# Fitting a helical minibinder to an HMA domain

The binder covers a surface of an HMA domain-containing protein where helices meet neighboring loops. Acidic side chains are plentiful here, interspersed with small residues that leave the backbone accessible.

Target sequence: MGEIRYSVPDISCGHCVQAIGGEVGRVPGVSAVDVDVDTRTVTVRGEGLDDAALRAAIDEAGYEIAG

Starting minibinder, 94 residues: SRAEQLRLVEIFRVEKKKVLKEIRKNPLSAEQIVSILDRFHNLVMFLLSEANSETREILRKHNSRMQEHVLIFYEGSEAYEPVAAFFKRTAKQQ

Here is the predicted structure of the unmutated complex.
Amino acid sequence: MGEIRYSVPDISCGHCVQAIGGEVGRVPGVSAVDVDVDTRTVTVRGEGLDDAALRAAIDEAGYEIAG
Amino acid sequence: SRAEQLRLVEIFRVEKKKVLKEIRKNPLSAEQIVSILDRFHNLVMFLLSEANSETREILRKHNSRMQEHVLIFYEGSEAYEPVAAFFKRTAKQQ
């Protein structure tokens, strides 16, 4: 069980939770997605997590990852 | 060429992110939002005209998902209906 965390500074409201959660949740291996509006982070838990695929999913929802 | 077709998808991705960032950043009127989306629609029409059948399918899929995310963002706001109407109106052009 792995965990990857992304800084997403454009997270500003609850609507982003639905959008990011929906796209990231479709990525194979993902078991949980936590979007924290206060810290502007996306935490992804699962097995065999593919960083490139997760970044693509966040991009598909329309959000930028910092750094 | 395959490289040229991949460039069309990259152009879409870059411009999509600019549009989403702009409409989400500021409190815009529905008219301003639709104006920005109309400009992007014109770009999408151009990319589709340059795309082969495989690339067109990819672009249409990504465009449909972008529109879905825009509508999610405006749920419960006065901009929802004008944006939804714009997407419905332009769907027959694609």
């Amino acid at each position: 069980m792995g965990e990857i965390r992304y800084s997403v500074p454009d997270i500003s409201c609850g609507h982003c939770v639905q959008a990011i959660g929906g796209e990231v949740g479709r990525v194979p291996g993902v078991s949980a997605v936590d979007v924290d509006v206060d810290t502007r982070t996306v935490t992804v838990r699962g097995e065999g997590l593919d960083d490139a695929a997760l970044r693509a999913a966040i991009d598909e929802a329309g959000y930028e990852i910092a750094g | 060429s395959r490289a040229e077709q991949l460039r069309l998808v990259e152009i879409f991705r870059v411009e999509k992110k600019k549009v989403l960032k702009e409409i989400r950043k500021n409190p815009l009127s529905a008219e301003q939002i639709v104006s920005i989306l109309d400009r992007f629609h014109n770009l999408v029409m151009f990319l589709l005209s340059e795309a082969n059948s495989e690339t067109r399918e990819i672009l249409r899929k990504h465009n449909s998902r972008m529109q879905e995310h825009v509508l999610i963002f405006y749920e419960g706001s006065e901009a929802y209906e004008p944006v939804a109407a714009f997407f419905k109106r332009t769907a027959k052009q694609q």

The target's helices contribute H15, Q18, A19, E23, R26, D59, E60 and A61, and its loops contribute D10, G62, Y63 and E64. All structures and binding effects described here are computed, not measured.

Every substitution is made in the binder, and each design is compared with the parent, the best design so far. The first parent is the starting sequence, which cannot be placed reliably on the target.

## Design 1: I72→Y/E75→Y

I72→Y/E75→Y is expected to reduce affinity. Tyrosines replace an isoleucine in helix 3 and a glutamate in the following loop. Neither version has a dependable placement, so contacts cannot explain the difference.

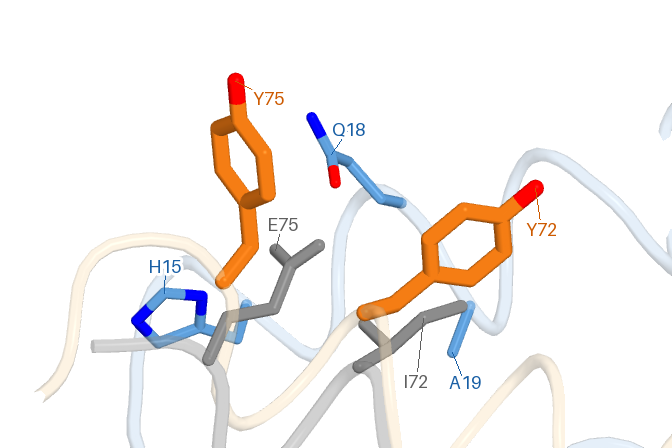
I72→Y/E75→Y near target H15, Q18 and A19, with old side chains gray, new ones orange and target residues blue. Each close-up shows one of several predicted models, with close polar atoms joined by dashes; the text goes by what most predictions agree on, which may be fewer bonds.

## Design 2: L20→N/H69→Y

With L20→N/H69→Y, predicted affinity is lower. Helix 1 trades a hydrophobic side chain for an amide, and helix 3 gains a larger ring. The binding geometry remains too uncertain to suggest a cause.

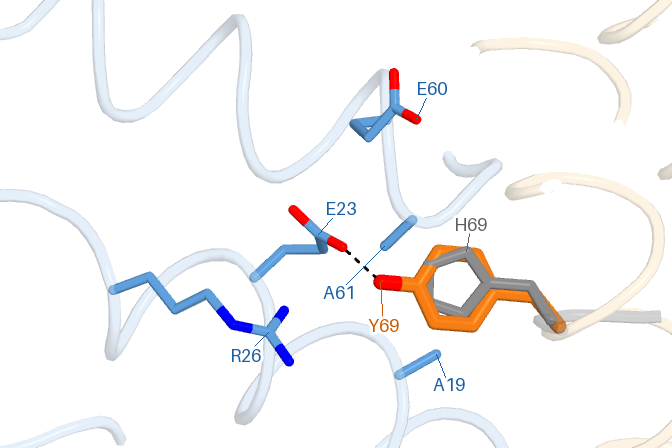
H69→Y beside target A19, E23, R26, E60 and A61.

## Design 3: R13→K/R24→K

R13→K/R24→K is predicted to destabilize the complex. Both helix 1 positions stay positive but lose arginine's broad hydrogen-bonding group. No reliable structure shows whether this matters, and the starting sequence remains the parent.

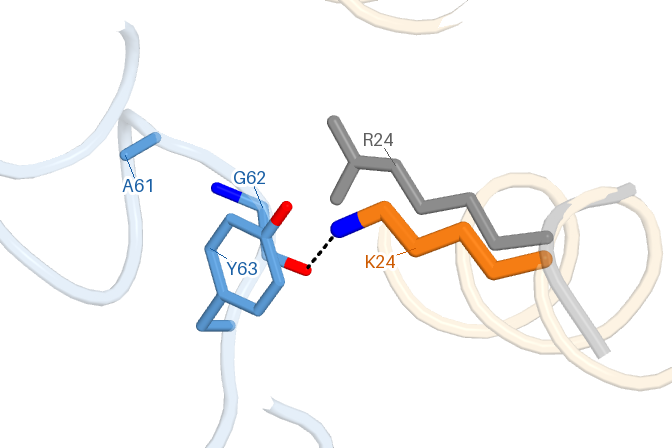
R24→K beside target A61, G62 and Y63.

## Design 4: K17→L/F73→L

K17→L/F73→L is expected to enhance affinity greatly, and the binder now takes a well-defined position. On helix 1, L17 lies against target G62, Y63 and E64, while L73 on helix 3 only grazes target H15. Leucine plausibly covers that loop without the cost of burying a charge, although the two substitutions are not separated. This design becomes the parent.

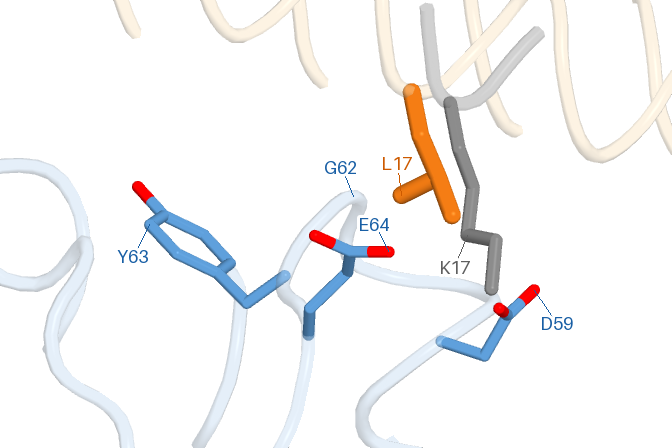
K17→L with target D59, G62, Y63 and E64.

## Design 5: K21→E/H62→R

Predicted affinity is far lower with K21→E/H62→R. In the parent, K21 on helix 1 forms salt bridges with target D10 and E64, and H62 on helix 3 hydrogen-bonds to target E60. The variant has no settled placement. Repulsion between the new glutamate and the target's acids is a likely contributor.

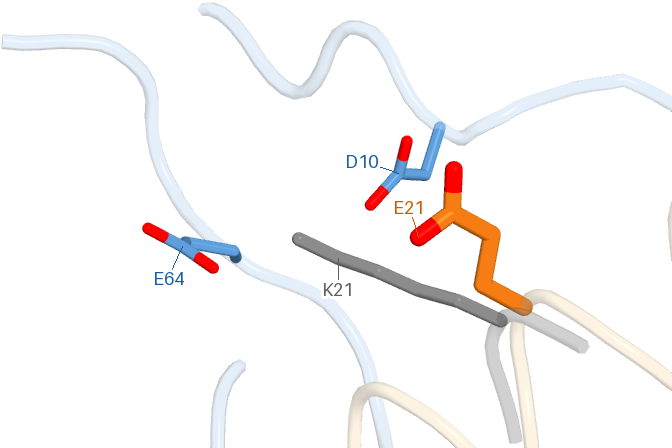
K21→E near target D10 and E64.

## Design 6: H62→K/H69→N

H62→K/H69→N is expected to reduce affinity. K62 forms a salt bridge with target E60 in place of histidine's hydrogen bond and packing. N69 keeps a hydrogen bond to target E23 but gives up the ring's packing against target A19, E23 and A61. The added charge pair may not repay the looser fit along helix 3.

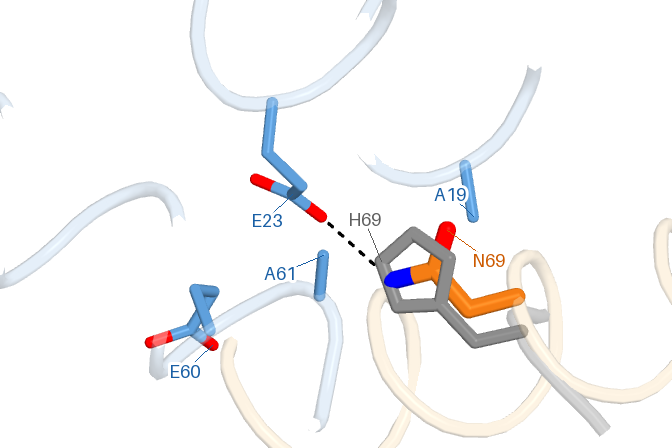
H69→N among target A19, E23, E60 and A61.

## Design 7: H69→F/L73→A

H69→F/L73→A is predicted to destabilize the complex severely. F69 fills roughly the same site as histidine but cannot hydrogen-bond to target E23, which may leave that acid covered without a partner. The backbone of A73 bonds to target H15.

Helix 1 is affected too. K16 and R24 gain hydrogen bonds to the target backbone, but K16 loses its salt bridge to target D59, and L17 and L20 lose packing against target Y63 and G62, respectively.

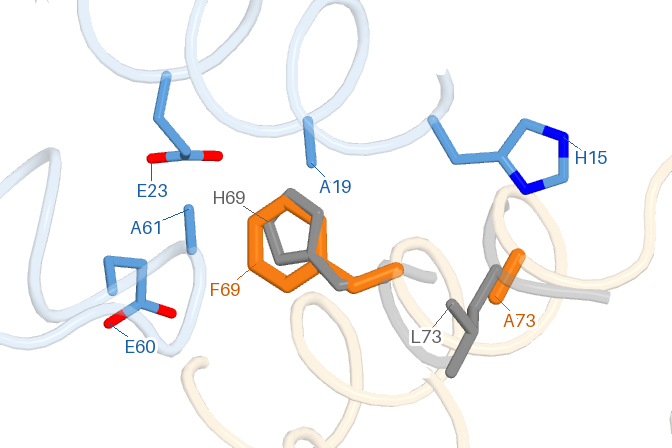
H69→F/L73→A with target H15, A19, E23, E60 and A61.

## Design 8: R13→Y/H69→M

For R13→Y/H69→M, predicted affinity is much lower, and the binder's position becomes uncertain. The parent's R13 rests against target D59 and pairs with its charge. Tyrosine cannot keep that salt bridge, nor methionine the hydrogen bond to target E23, so either loss could contribute.

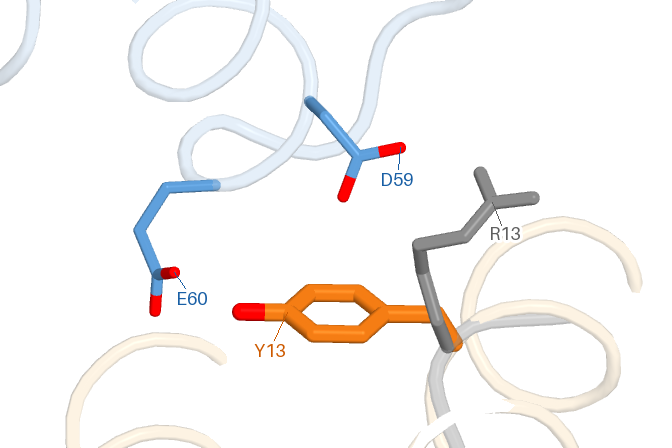
R13→Y overlaid on the parent's pose, near target D59 and E60.

## Design 9: R24→N/H69→L

R24→N/H69→L is expected to reduce affinity sharply. In the parent, R24 pairs with target D10, hydrogen-bonds to the backbone of target G62 and leans on target Y63. Asparagine is neutral and probably too short for this role, while L69 offers target E23 no polar partner. No dependable complex emerges.

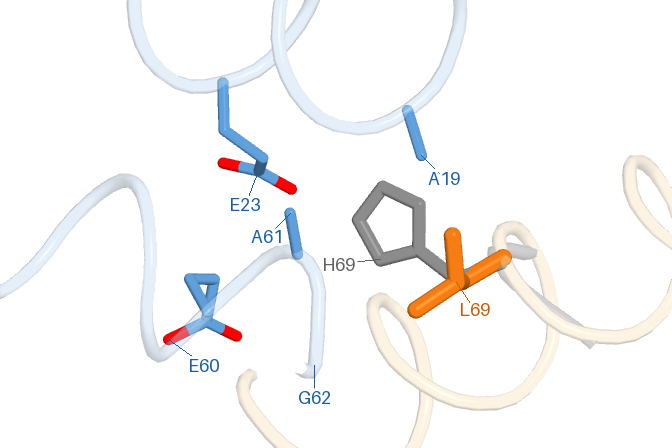
H69→L overlaid on the parent's pose, with target A19, E23, E60, A61 and G62.

## Design 10: R65→D/E75→L

R65→D/E75→L is predicted to destabilize the complex greatly, leaving its geometry unresolved. The parent's R65, on helix 3, forms a salt bridge with target E23 and lies against target E60, despite the nearby positive charge of target R26. Aspartate would face both acids. This seems the likelier cause, since E75 only brushes target H15 and Q18.

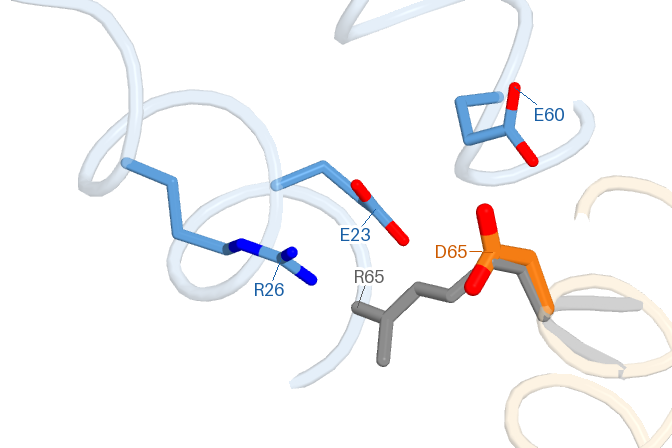
R65→D overlaid on the parent's pose, near target E23, R26 and E60.

## Design 11: K61→Y/H69→N

With K61→Y/H69→N, predicted affinity is higher. On helix 3, Y61 lightly touches target R26 and E60, where lysine makes no lasting contact. N69 gives up histidine's packing but hydrogen-bonds to both target E23 and the backbone of target E60. Farther along, I72 gains packing against target A19, and E75 bonds to target Q18.

Because H69→N also appears in design 6, the accompanying substitution evidently matters. Both changes pass into the new parent.

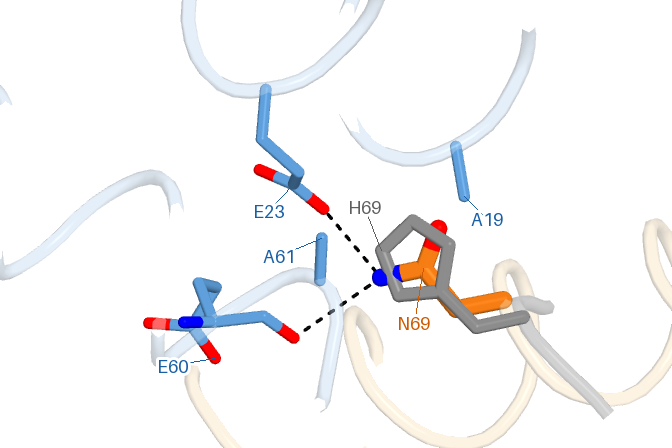
H69→N beside target A19, E23, E60 and A61.

## Design 12: L17→K/N69→Y

L17→K/N69→Y is expected to reduce affinity markedly. A charge returns where leucine covers target G62, Y63 and E64, and a bulky ring replaces the amide bonded to target E23 and E60. The binder loses its defined placement, consistent with design 4's suggestion that leucine helps seat helix 1.

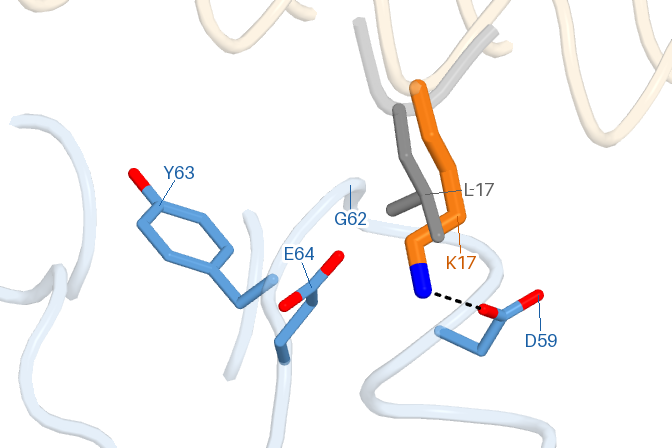
L17→K with target D59, G62, Y63 and E64.

## Design 13: L20→H/L73→H

L20→H/L73→H is predicted to stabilize the complex. H20 sits against target G62 as leucine does, and H73 touches target H15 more lightly than the parent's L73. Elsewhere, N69 gains packing against target A61, while K21 loses its salt bridge to target D10. These mixed changes do not clearly explain the gain. This design becomes the parent.

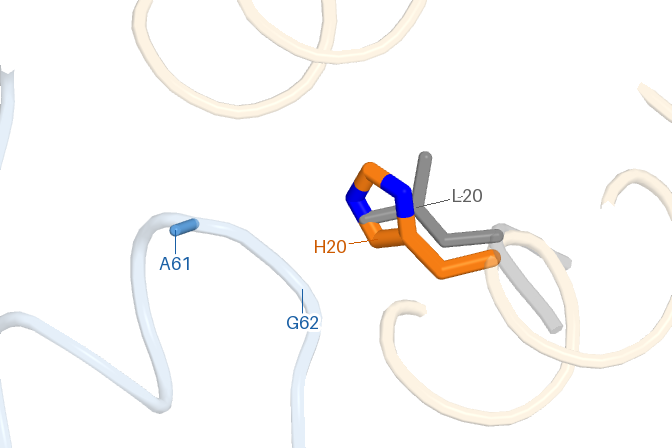
L20→H beside target A61 and G62.

## Design 14: K21→R/I72→H

Predicted affinity is lower for K21→R/I72→H. R21 pairs with target D10 as well as E64, but lacks lysine's packing. H72 hydrogen-bonds to target Q18 while giving up isoleucine's contact with target A19. E75 loses its own bond to target Q18, and N69 its packing against target A61. The new polar contacts apparently fail to offset these losses.

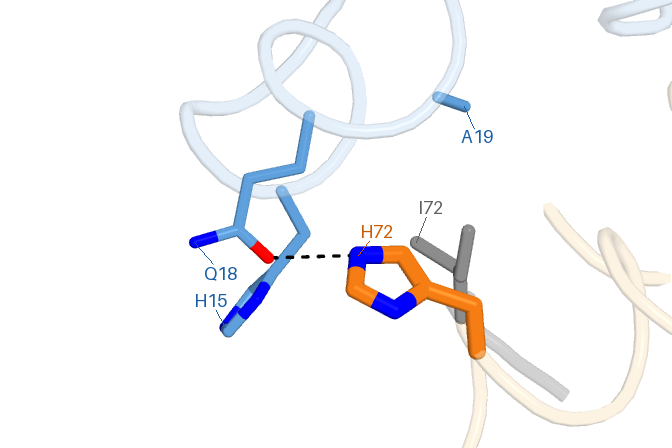
I72→H near target H15, Q18 and A19.

## Design 15: R13→V/E75→P

R13→V/E75→P is expected to reduce affinity substantially. The short, neutral V13 scarcely reaches target D59, so the salt bridge disappears. P75 loses the hydrogen bond to target Q18 and may also constrain the binder's loop. Separate parts of the interface thus lose polar contacts together.

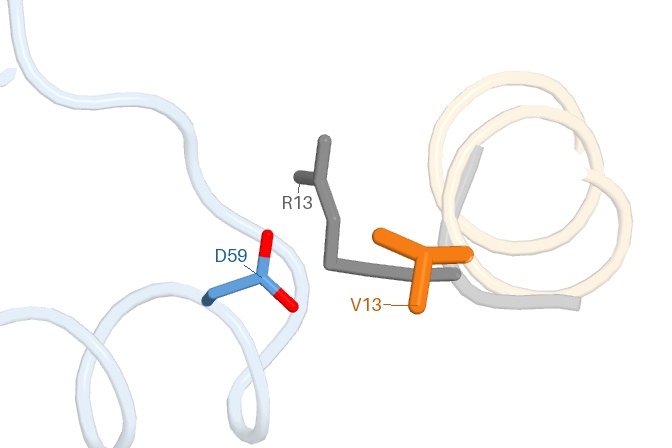
R13→V beside target D59.

## Design 16: Y61→M/N69→Y

Y61→M/N69→Y is predicted to destabilize the complex strongly. M61 retains only a glancing contact with target E60. Y69 lies against target A19, E23, E60 and A61 and still bonds to E23, but loses the bond to the target backbone. I72 also loses its packing against target A19, and E75 its bond to target Q18. The large ring may make its contacts at its neighbors' expense.

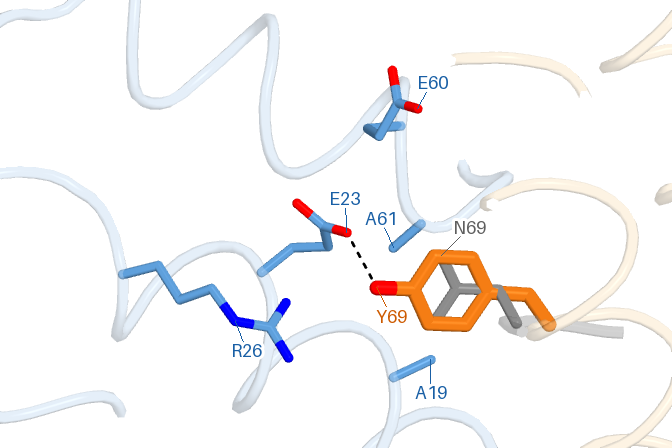
N69→Y among target A19, E23, R26, E60 and A61.

## Design 17: H20→T/E75→I

With H20→T/E75→I, predicted affinity is lower. T20 hydrogen-bonds to the backbone of target G62 instead of packing against it. I75 cannot keep the side-chain bond to target Q18, although its backbone bonds to target H15. K21 regains its salt bridge to target D10, but the lost contacts seem to be worth more.

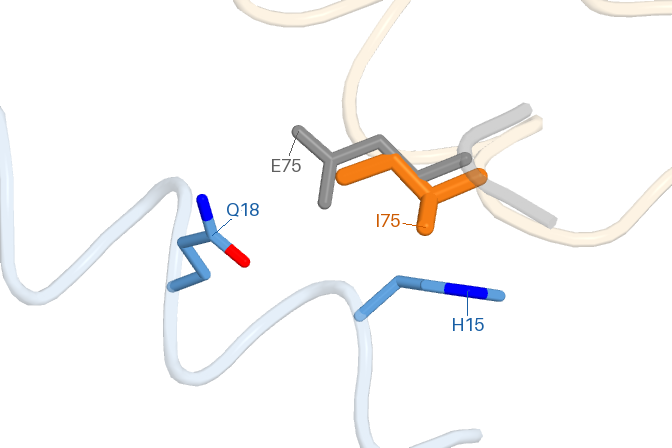
E75→I near target H15 and Q18.

## The resulting binder

Design 13 is the best overall, with far higher predicted affinity than the start. It carries K17→L/L20→H/K61→Y/H69→N/F73→H, and its interface is modelled with confidence.

Final sequence: SRAEQLRLVEIFRVEKLKVHKEIRKNPLSAEQIVSILDRFHNLVMFLLSEANSETREILRYHNSRMQENVLIHYEGSEAYEPVAAFFKRTAKQQ

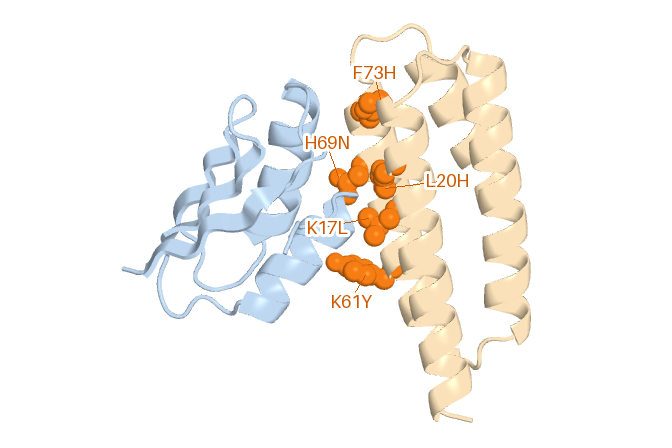
The final complex, with the target pale blue, the binder pale orange and side chains that differ from the start as orange spheres.

## What this target wants from a binder

The predictions favor close packing over the target's small residues, bordered by positive side chains that meet its acids. Since substitutions come in pairs, preferences at single positions are inferences.

On helix 1, they favor leucine at 17 over the target's G62–E64 loop, with histidine at 20 against target G62. Around these, R13 and K16 pair with target D59, K21 with target E64, and R24 with target D10.

On helix 3, they favor H62 against target E60, R65 paired with target E23, and a compact hydrogen-bond donor at 69, best represented by asparagine alongside Y61. Hydrophobic I72 covers target Q18 and A19, and E75 in the loop bonds to target Q18. Positions 61 and 73 make only light contact.

The changes to avoid are lysine at 17, acids at 21 or 65, loss of arginine at 13 or 24, and tyrosine or nonpolar side chains at 69. An added salt bridge or hydrogen bond need not raise predicted affinity when nearby packing is lost.